# Nanobody variants against a staphylobilin-producing heme oxygenase

A methionine on a helical, glutamate-rich face was the most distinctive residue of this site on the target, heme oxygenase (staphylobilin-producing). All structures and changes in binding described here were predicted, and none was measured.

Target sequence: MFVNIVQFPPVRKGKDEEFTKWFTWSNAVYEKFDGFISRRLLKPTRGKKNYAAIVEHESEETFMAMHLSDERQTAWEKVEPLLDGSPTPGFYEVIITSENK

Starting nanobody: QVQLQESGGGLVQAGGSLRLSCAASGRTSSIRGMGWYRQAPGKEREFVATISRDGYSYYADSVKGRFTISRDNAKNTVYLQMNSLKPEDTAVYYCAAIGPGGRGRVTAASGYNYWGQGTQVTVSS

Predicted complex (target, then binder):
Amino acid sequence: MFVNIVQFPPVRKGKDEEFTKWFTWSNAVYEKFDGFISRRLLKPTRGKKNYAAIVEHESEETFMAMHLSDERQTAWEKVEPLLDGSPTPGFYEVIITSENK
Amino acid sequence: QVQLQESGGGLVQAGGSLRLSCAASGRTSSIRGMGWYRQAPGKEREFVATISRDGYSYYADSVKGRFTISRDNAKNTVYLQMNSLKPEDTAVYYCAAIGPGGRGRVTAASGYNYWGQGTQVTVSS
């Protein structure tokens, strides 16, 4: 399982509601791709008000196919005006998972 | 329309290095990713590496750790630094790009809309 932990830059003043609406809308776009598992928006509980996201894919290949898509480019163009900078990705492979059955 | 031109191929001894370049021209702002495929005689084209416009790279297992793909956005150019070359790396290396309408697996040639003419890399033992 391939994981991208995204650090968003600050959302521009007054744009938080638009940003969260964009995230909800974009979930519908991204979940249609082969290999998509989950996508979650995280709000910090303290400190600076930068959002983060956790995105899970079956593999790095399926993530890359989504990353190179027209649909991702369109989604990025919609959110870019809401942000004061660019997101920073962090790429991981899951190597240990807890047993929980 | 996008045109791709490879350069930097040649003959090198095993263990040596080469750096390939791929310059893109035309409607380059529509390119979402660029990469490299290779084709040895009698074989199908095989994926080598790809890099997205925002700089994320992905490699075939056979080259991981030996090859590095990078990009220069100002020049619309992608590079493939090939180190620790082996005779099995001998092939024609093709630059490829994915733009509007391109889709499918990044490791499948059918996912790329634009192709260069190829540059020969020969690794002698």

Numbering runs sequentially along each chain, with no antibody scheme applied. In the starting model, the methionine, target M64, lay against binder T50, Y56 and V106. The target's acidic E60, E61, D70 and E71 met polar partners from the binder's three loops, CDR1 to CDR3. Each trial was compared with the parent sequence, meaning the best design up to that point.

## 1. R53→P and Y58→L

Both mutations fell in the binder's CDR2, where R53 grazed target Q73 and Y58 rested against target E60 and E61. The pair was favored by the calculation, and the variant became the parent sequence.

P53 made only a glancing contact with target L68, while L58 lay against E60 and M64. Binder Y56 gained contact with target F2, and binder R32 lost its contact with S69 and its hydrogen bond to the L68 backbone. Proline may have steadied the loop, but neither mutation could be credited alone.

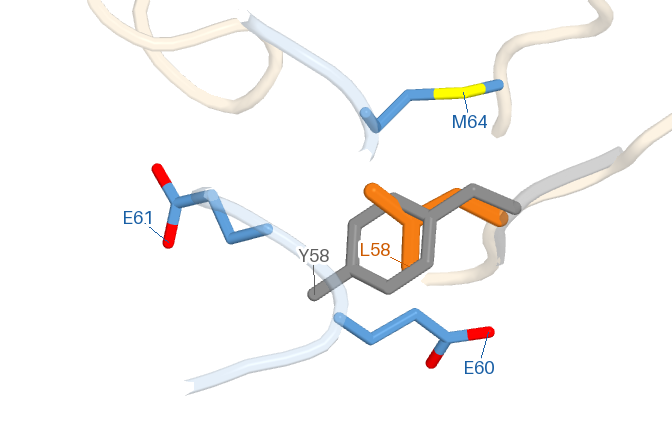
Y58→L near target E60, E61 and M64, with the old side chain in gray, the new one in orange and target residues in blue. In every panel, a dashed line is a polar contact in that particular model; a bond that most other predictions lack is treated as absent in the text.

## 2. R32→H

In CDR1, binder R32 formed a salt bridge with target D70 and leaned on L68 and Q73. Predicted binding was weaker with histidine, so arginine stayed.

H32 touched the same target residues and hydrogen-bonded to D70. Histidine is mostly uncharged at neutral pH, so the likely cost was the loss of charge pairing with the aspartate.

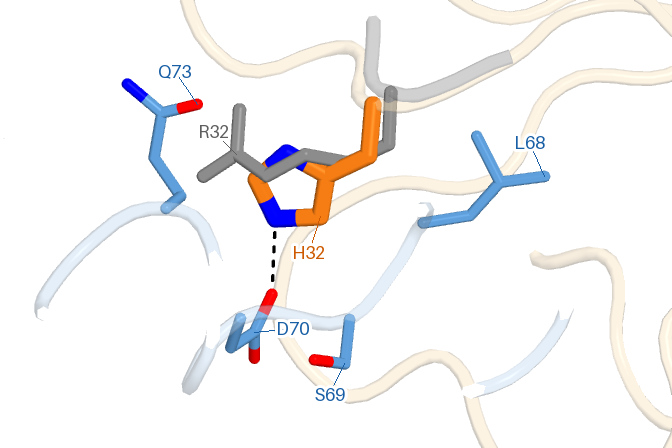
R32→H beside target L68, S69, D70 and Q73.

## 3. I98→T

Binder I98, in CDR3, made a nonpolar contact with target L68. The mutation was expected to reduce affinity and was dropped.

The variant could not be placed reliably on the target, leaving its contacts unknown. Threonine is branched like isoleucine but smaller and polar, which plausibly made it a poorer partner for leucine.

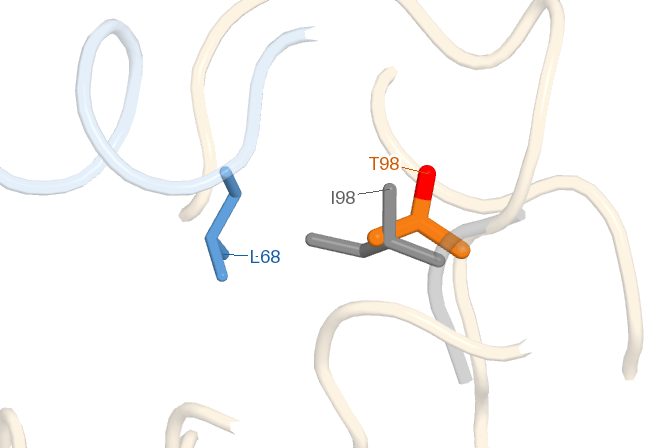
I98→T next to target L68.

## 4. L58→H and V106→I

Binder L58 in CDR2 touched target E60 and M64, and binder V106 in CDR3 touched M64 and A65. The calculation strongly disfavored the double mutation, and the parent sequence stood.

No dependable model of the complex emerged. A polar ring at 58 or an extra carbon at 106 could have disturbed the fit around M64, but their effects could not be separated.

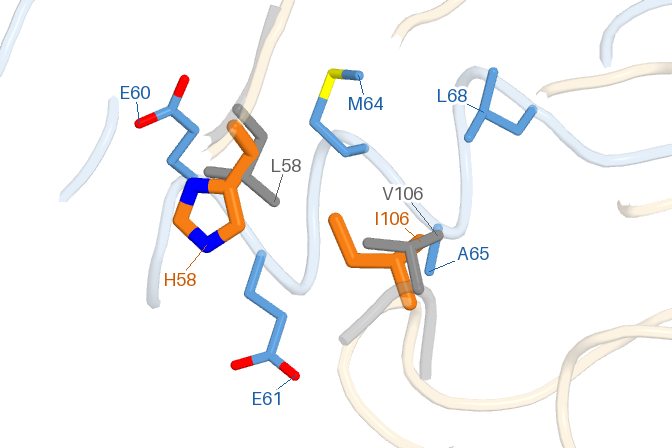
L58→H and V106→I with target E60, E61, M64, A65 and L68.

## 5. P100→Y

P100, in the binder's CDR3, only brushed target D70. With tyrosine there, predicted binding was weaker, and proline was retained.

The binding geometry was too uncertain for contacts to explain the result. One possibility was that the loop could not easily accommodate a large aromatic ring.

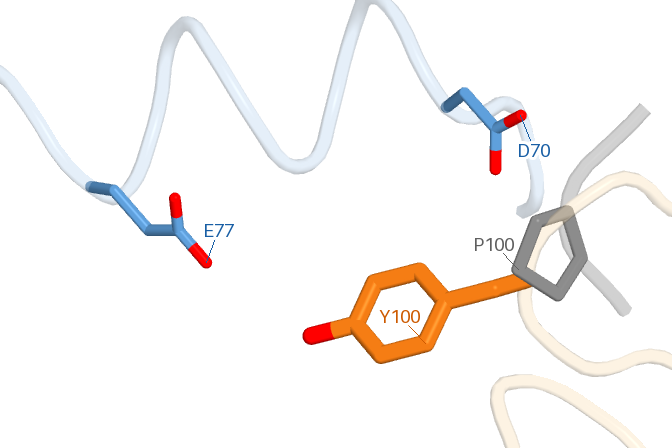
P100→Y with target D70 and E77.

## 6. S52→E

The small S52 of the binder's CDR2 sat just within reach of target M64, H67 and L68. Glutamate was expected to reduce affinity greatly and was not carried forward.

The calculation gave no trustworthy arrangement for this variant. A longer, charged side chain may have been crowded into a largely nonpolar spot, on a target face that was already negative.

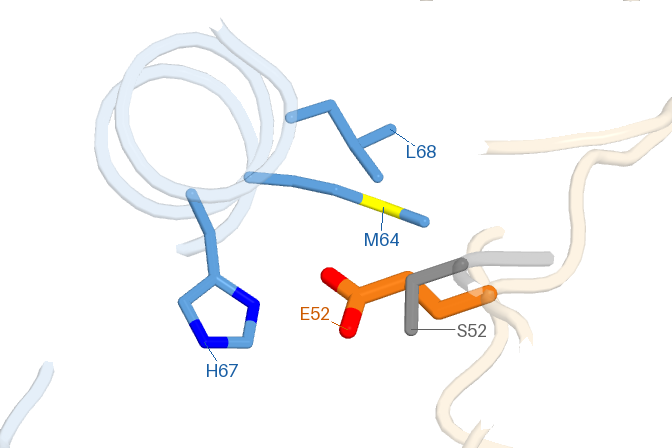
S52→E among target M64, H67 and L68.

## 7. G111→R

Binder G111, in CDR3, had no consistent contact with the target. Predicted binding was stronger with arginine, and the mutation entered the parent sequence.

R111 hydrogen-bonded to the backbone of target A65 and L68. Carbonyl oxygens near the end of a helix are often free to accept such bonds, and arginine's long reach probably turned an idle position into an additional anchor.

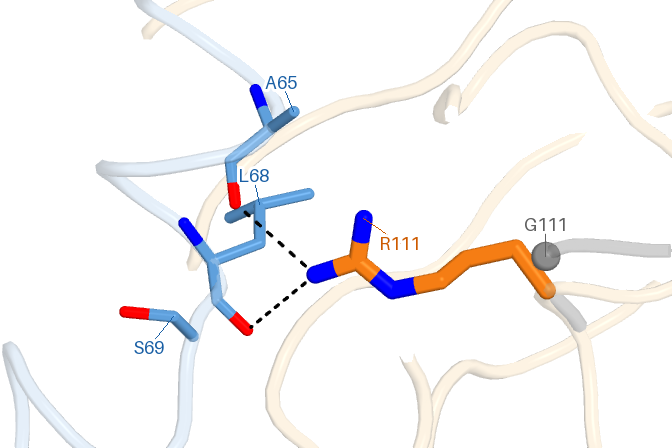
G111→R with target A65, L68 and S69.

## 8. G99→T and R111→G

In the binder's CDR3, G99 lightly touched target D70, while R111 held the backbone of A65 and L68. Together the mutations were strongly disfavored by the calculation, and neither was kept.

Neither T99 nor G111 engaged the target consistently. Binder I98 lost target L68 and binder Y56 lost F2, although binder V106 picked up L68. Undoing trial 7 probably explained part of the decline. Threonine may also have strained a loop shape that glycine allowed, but it was not tested alone.

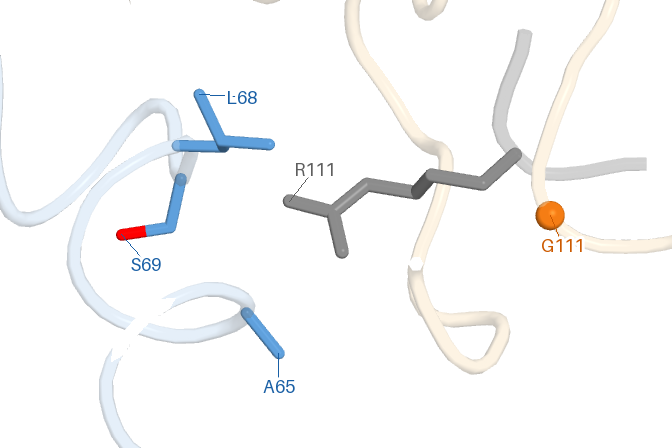
R111→G with target A65, L68 and S69.

## 9. P100→K

Lysine replaced binder P100, which lay at the margin of target D70. Predicted binding was essentially unchanged, and the parent sequence kept proline.

K100 likewise only skimmed D70, with no salt bridge. A nearby opposite charge evidently did not guarantee a useful pair. Taken with trial 5, this suggested that the position accepted a flexible chain more readily than an aromatic ring.

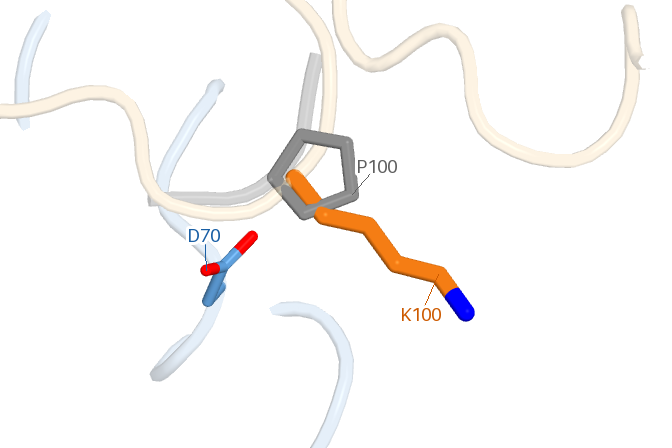
P100→K near target D70.

## 10. V106→F

Binder V106 nestled against target M64 and A65. Predicted binding became much weaker with phenylalanine, so valine remained.

The variant's position on the target could not be established. The likeliest reading was that the space between CDR3 and the helix was too tight for a ring. Trial 4 was compatible with this, although its second mutation clouded the comparison.

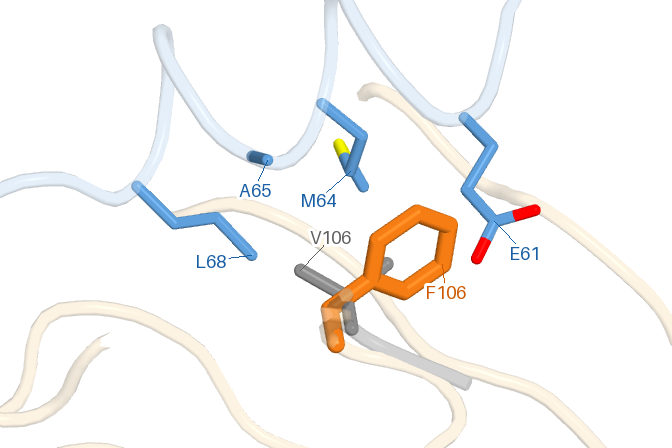
V106→F with target E61, M64, A65 and L68.

## 11. R105→G

In the parent sequence, R105 of CDR3 lay along target E61 and formed a salt bridge with it. The calculation disfavored glycine, and the mutation was set aside.

G105 made no lasting contact with the target. The missing charge pair was the simplest explanation, with added loop flexibility a possible further cost.

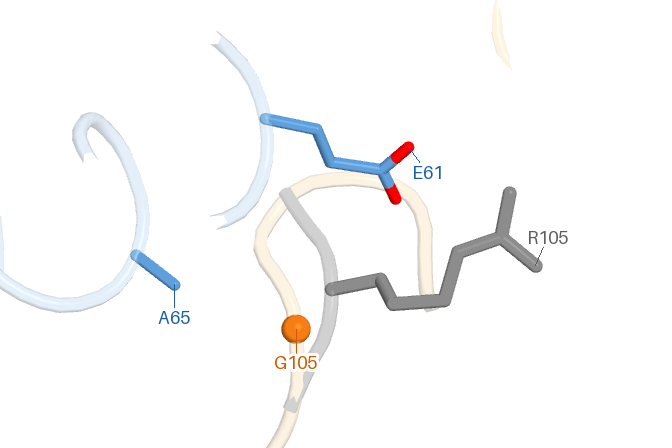
R105→G near target E61 and A65.

## 12. I98→W

Tryptophan took the place of binder I98, the CDR3 residue resting on target L68. This was expected to reduce affinity sharply, and isoleucine was kept.

W98 still reached L68, but binder R32 lost its contacts with L68 and Q73, and binder R111 lost its hydrogen bond to the A65 backbone. The large ring seemed to preserve its own contact at its neighbors' expense. Alongside trial 3, this pointed to a need for a medium-sized nonpolar residue.

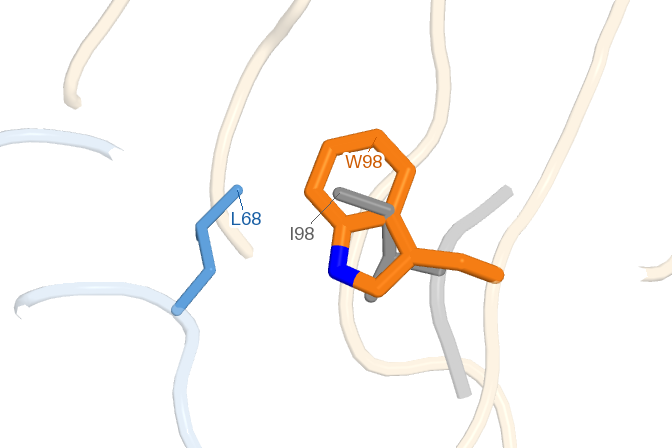
I98→W next to target L68.

## 13. G104→P

G104, in the binder's CDR3, had only a faint contact with target A65. Proline was disfavored by the calculation, leaving the parent sequence as it was.

P104 had no stable target contact. Binder R32 came away from target L68 and Q73, and binder I98 from L68. Because proline restricts the backbone far more than glycine does, these distant losses may have reflected a reshaped loop.

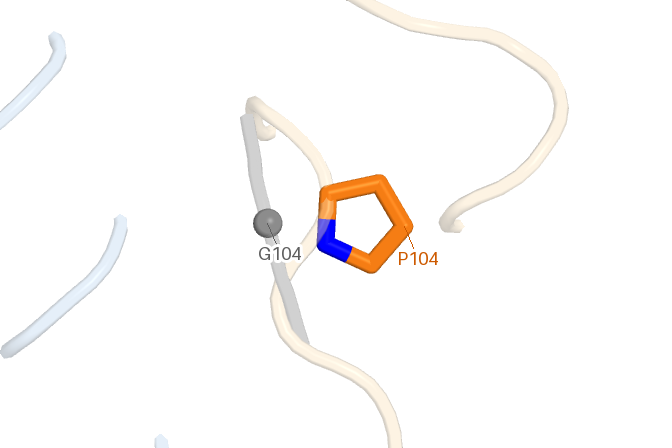
G104→P, with no target residue near enough to be drawn.

## 14. Y56→V

Binder Y56, in CDR2, hydrogen-bonded to target E60 and lay against F2, E60, M64 and F91. Valine was expected to enhance affinity, and this variant became the parent sequence.

V56 kept M64 and F91 and added H67, giving up F2 and E60. Elsewhere, binder D54 gained a salt bridge with target R72, and target L68 gained contact with binder V106 while losing it with R32. A compact nonpolar side chain may have seated CDR2 more comfortably, outweighing the lost hydrogen bond.

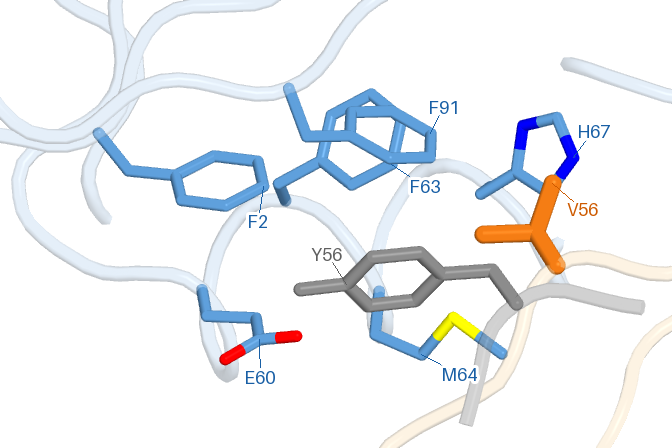
Y56→V with target F2, E60, F63, M64, H67 and F91.

## 15. L58→Y

Binder L58, which now touched target E60, E61 and M64, was returned to the starting tyrosine. The calculation favored this mutation, and it joined the parent sequence.

Y58 touched the same target residues. Binder R111 gained packing against A65, whereas the salt bridge from binder D54 to R72 disappeared and binder V106 lost A65 and L68. These contacts did not clearly explain the gain, though the broader ring may have covered the helix better. The result hinted that proline had supplied the benefit in trial 1, but the surrounding sequence had changed since then.

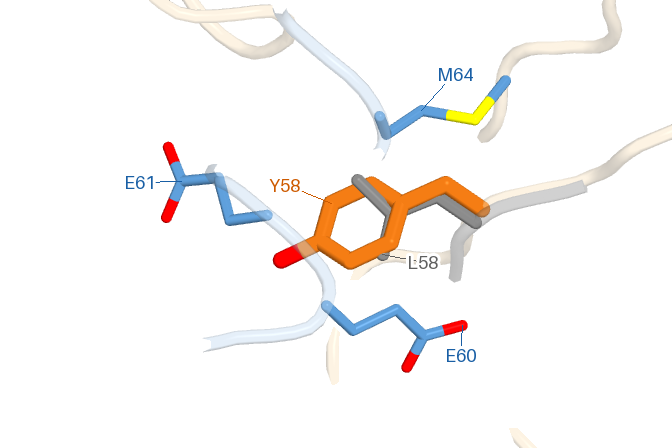
L58→Y with target E60, E61 and M64.

## 16. R32→G and I98→N

Binder R32 in CDR1 paired with target D70 and touched Q73, while binder I98 in CDR3 met L68. Predicted binding was far weaker after the two mutations, and both were discarded.

Neither G32 nor N98 held a steady contact, the nanobody shifted on the target, and binder R111 lost its hydrogen bond to the L68 backbone. Removing both a salt bridge and a nonpolar contact probably loosened this side of the interface, although each mutation's share was unknown.

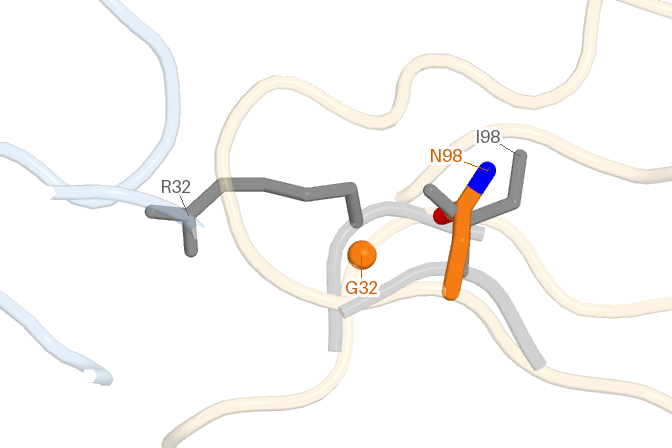
R32→G and I98→N, with the old binder overlaid on the new pose and no target residue near enough to be drawn.

## The final design and what the predictions favored

The best design overall came from trial 15: QVQLQESGGGLVQAGGSLRLSCAASGRTSSIRGMGWYRQAPGKEREFVATISPDGVSYYADSVKGRFTISRDNAKNTVYLQMNSLKPEDTAVYYCAAIGPGGRGRVTAASRYNYWGQGTQVTVSS

It differed from the start by R53→P, Y56→V and G111→R. Its predicted binding was far stronger than that of the starting nanobody, and its interface was modelled with confidence.

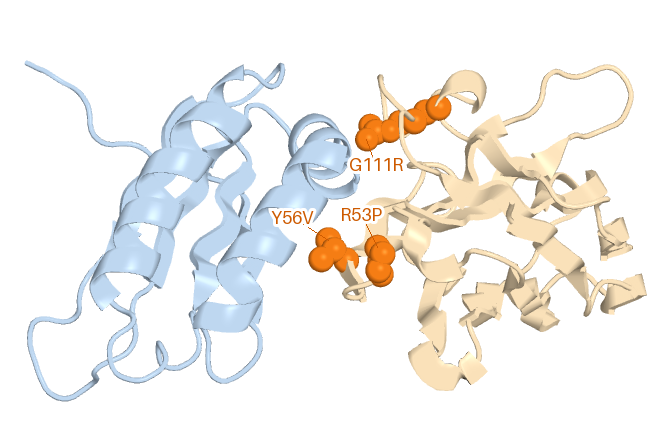
The whole final complex, with the target in pale blue, the binder in pale orange and side chains that differ from the start as orange spheres.

The predictions favored a closely fitted nonpolar center. Binder T50, V56, Y58 and V106 surrounded target M64, and binder I98 covered L68. The preferred size depended on position: valine at 56 and 106, isoleucine at 98 and, in the final setting, tyrosine at 58.

Around that center, the favored design placed arginines where they could reach a partner. Binder R32, R103 and R105 paired with target D70, E71 and E61, respectively, and R111 bonded to the backbone of A65 and L68. Further hydrogen bonds joined binder D54 to H67, T107 to E61 and the G101 backbone to D70. These last positions, like T50 and R103, were never varied.

The predictions argued against large rings at binder positions 98, 100 and 106, a small polar residue at 98, glutamate at 52, proline at 104, and giving up the arginine at 32 or 105. Overall, they favored snug packing around the target's methionine and leucine, bordered by positive charges that reached its acidic rim.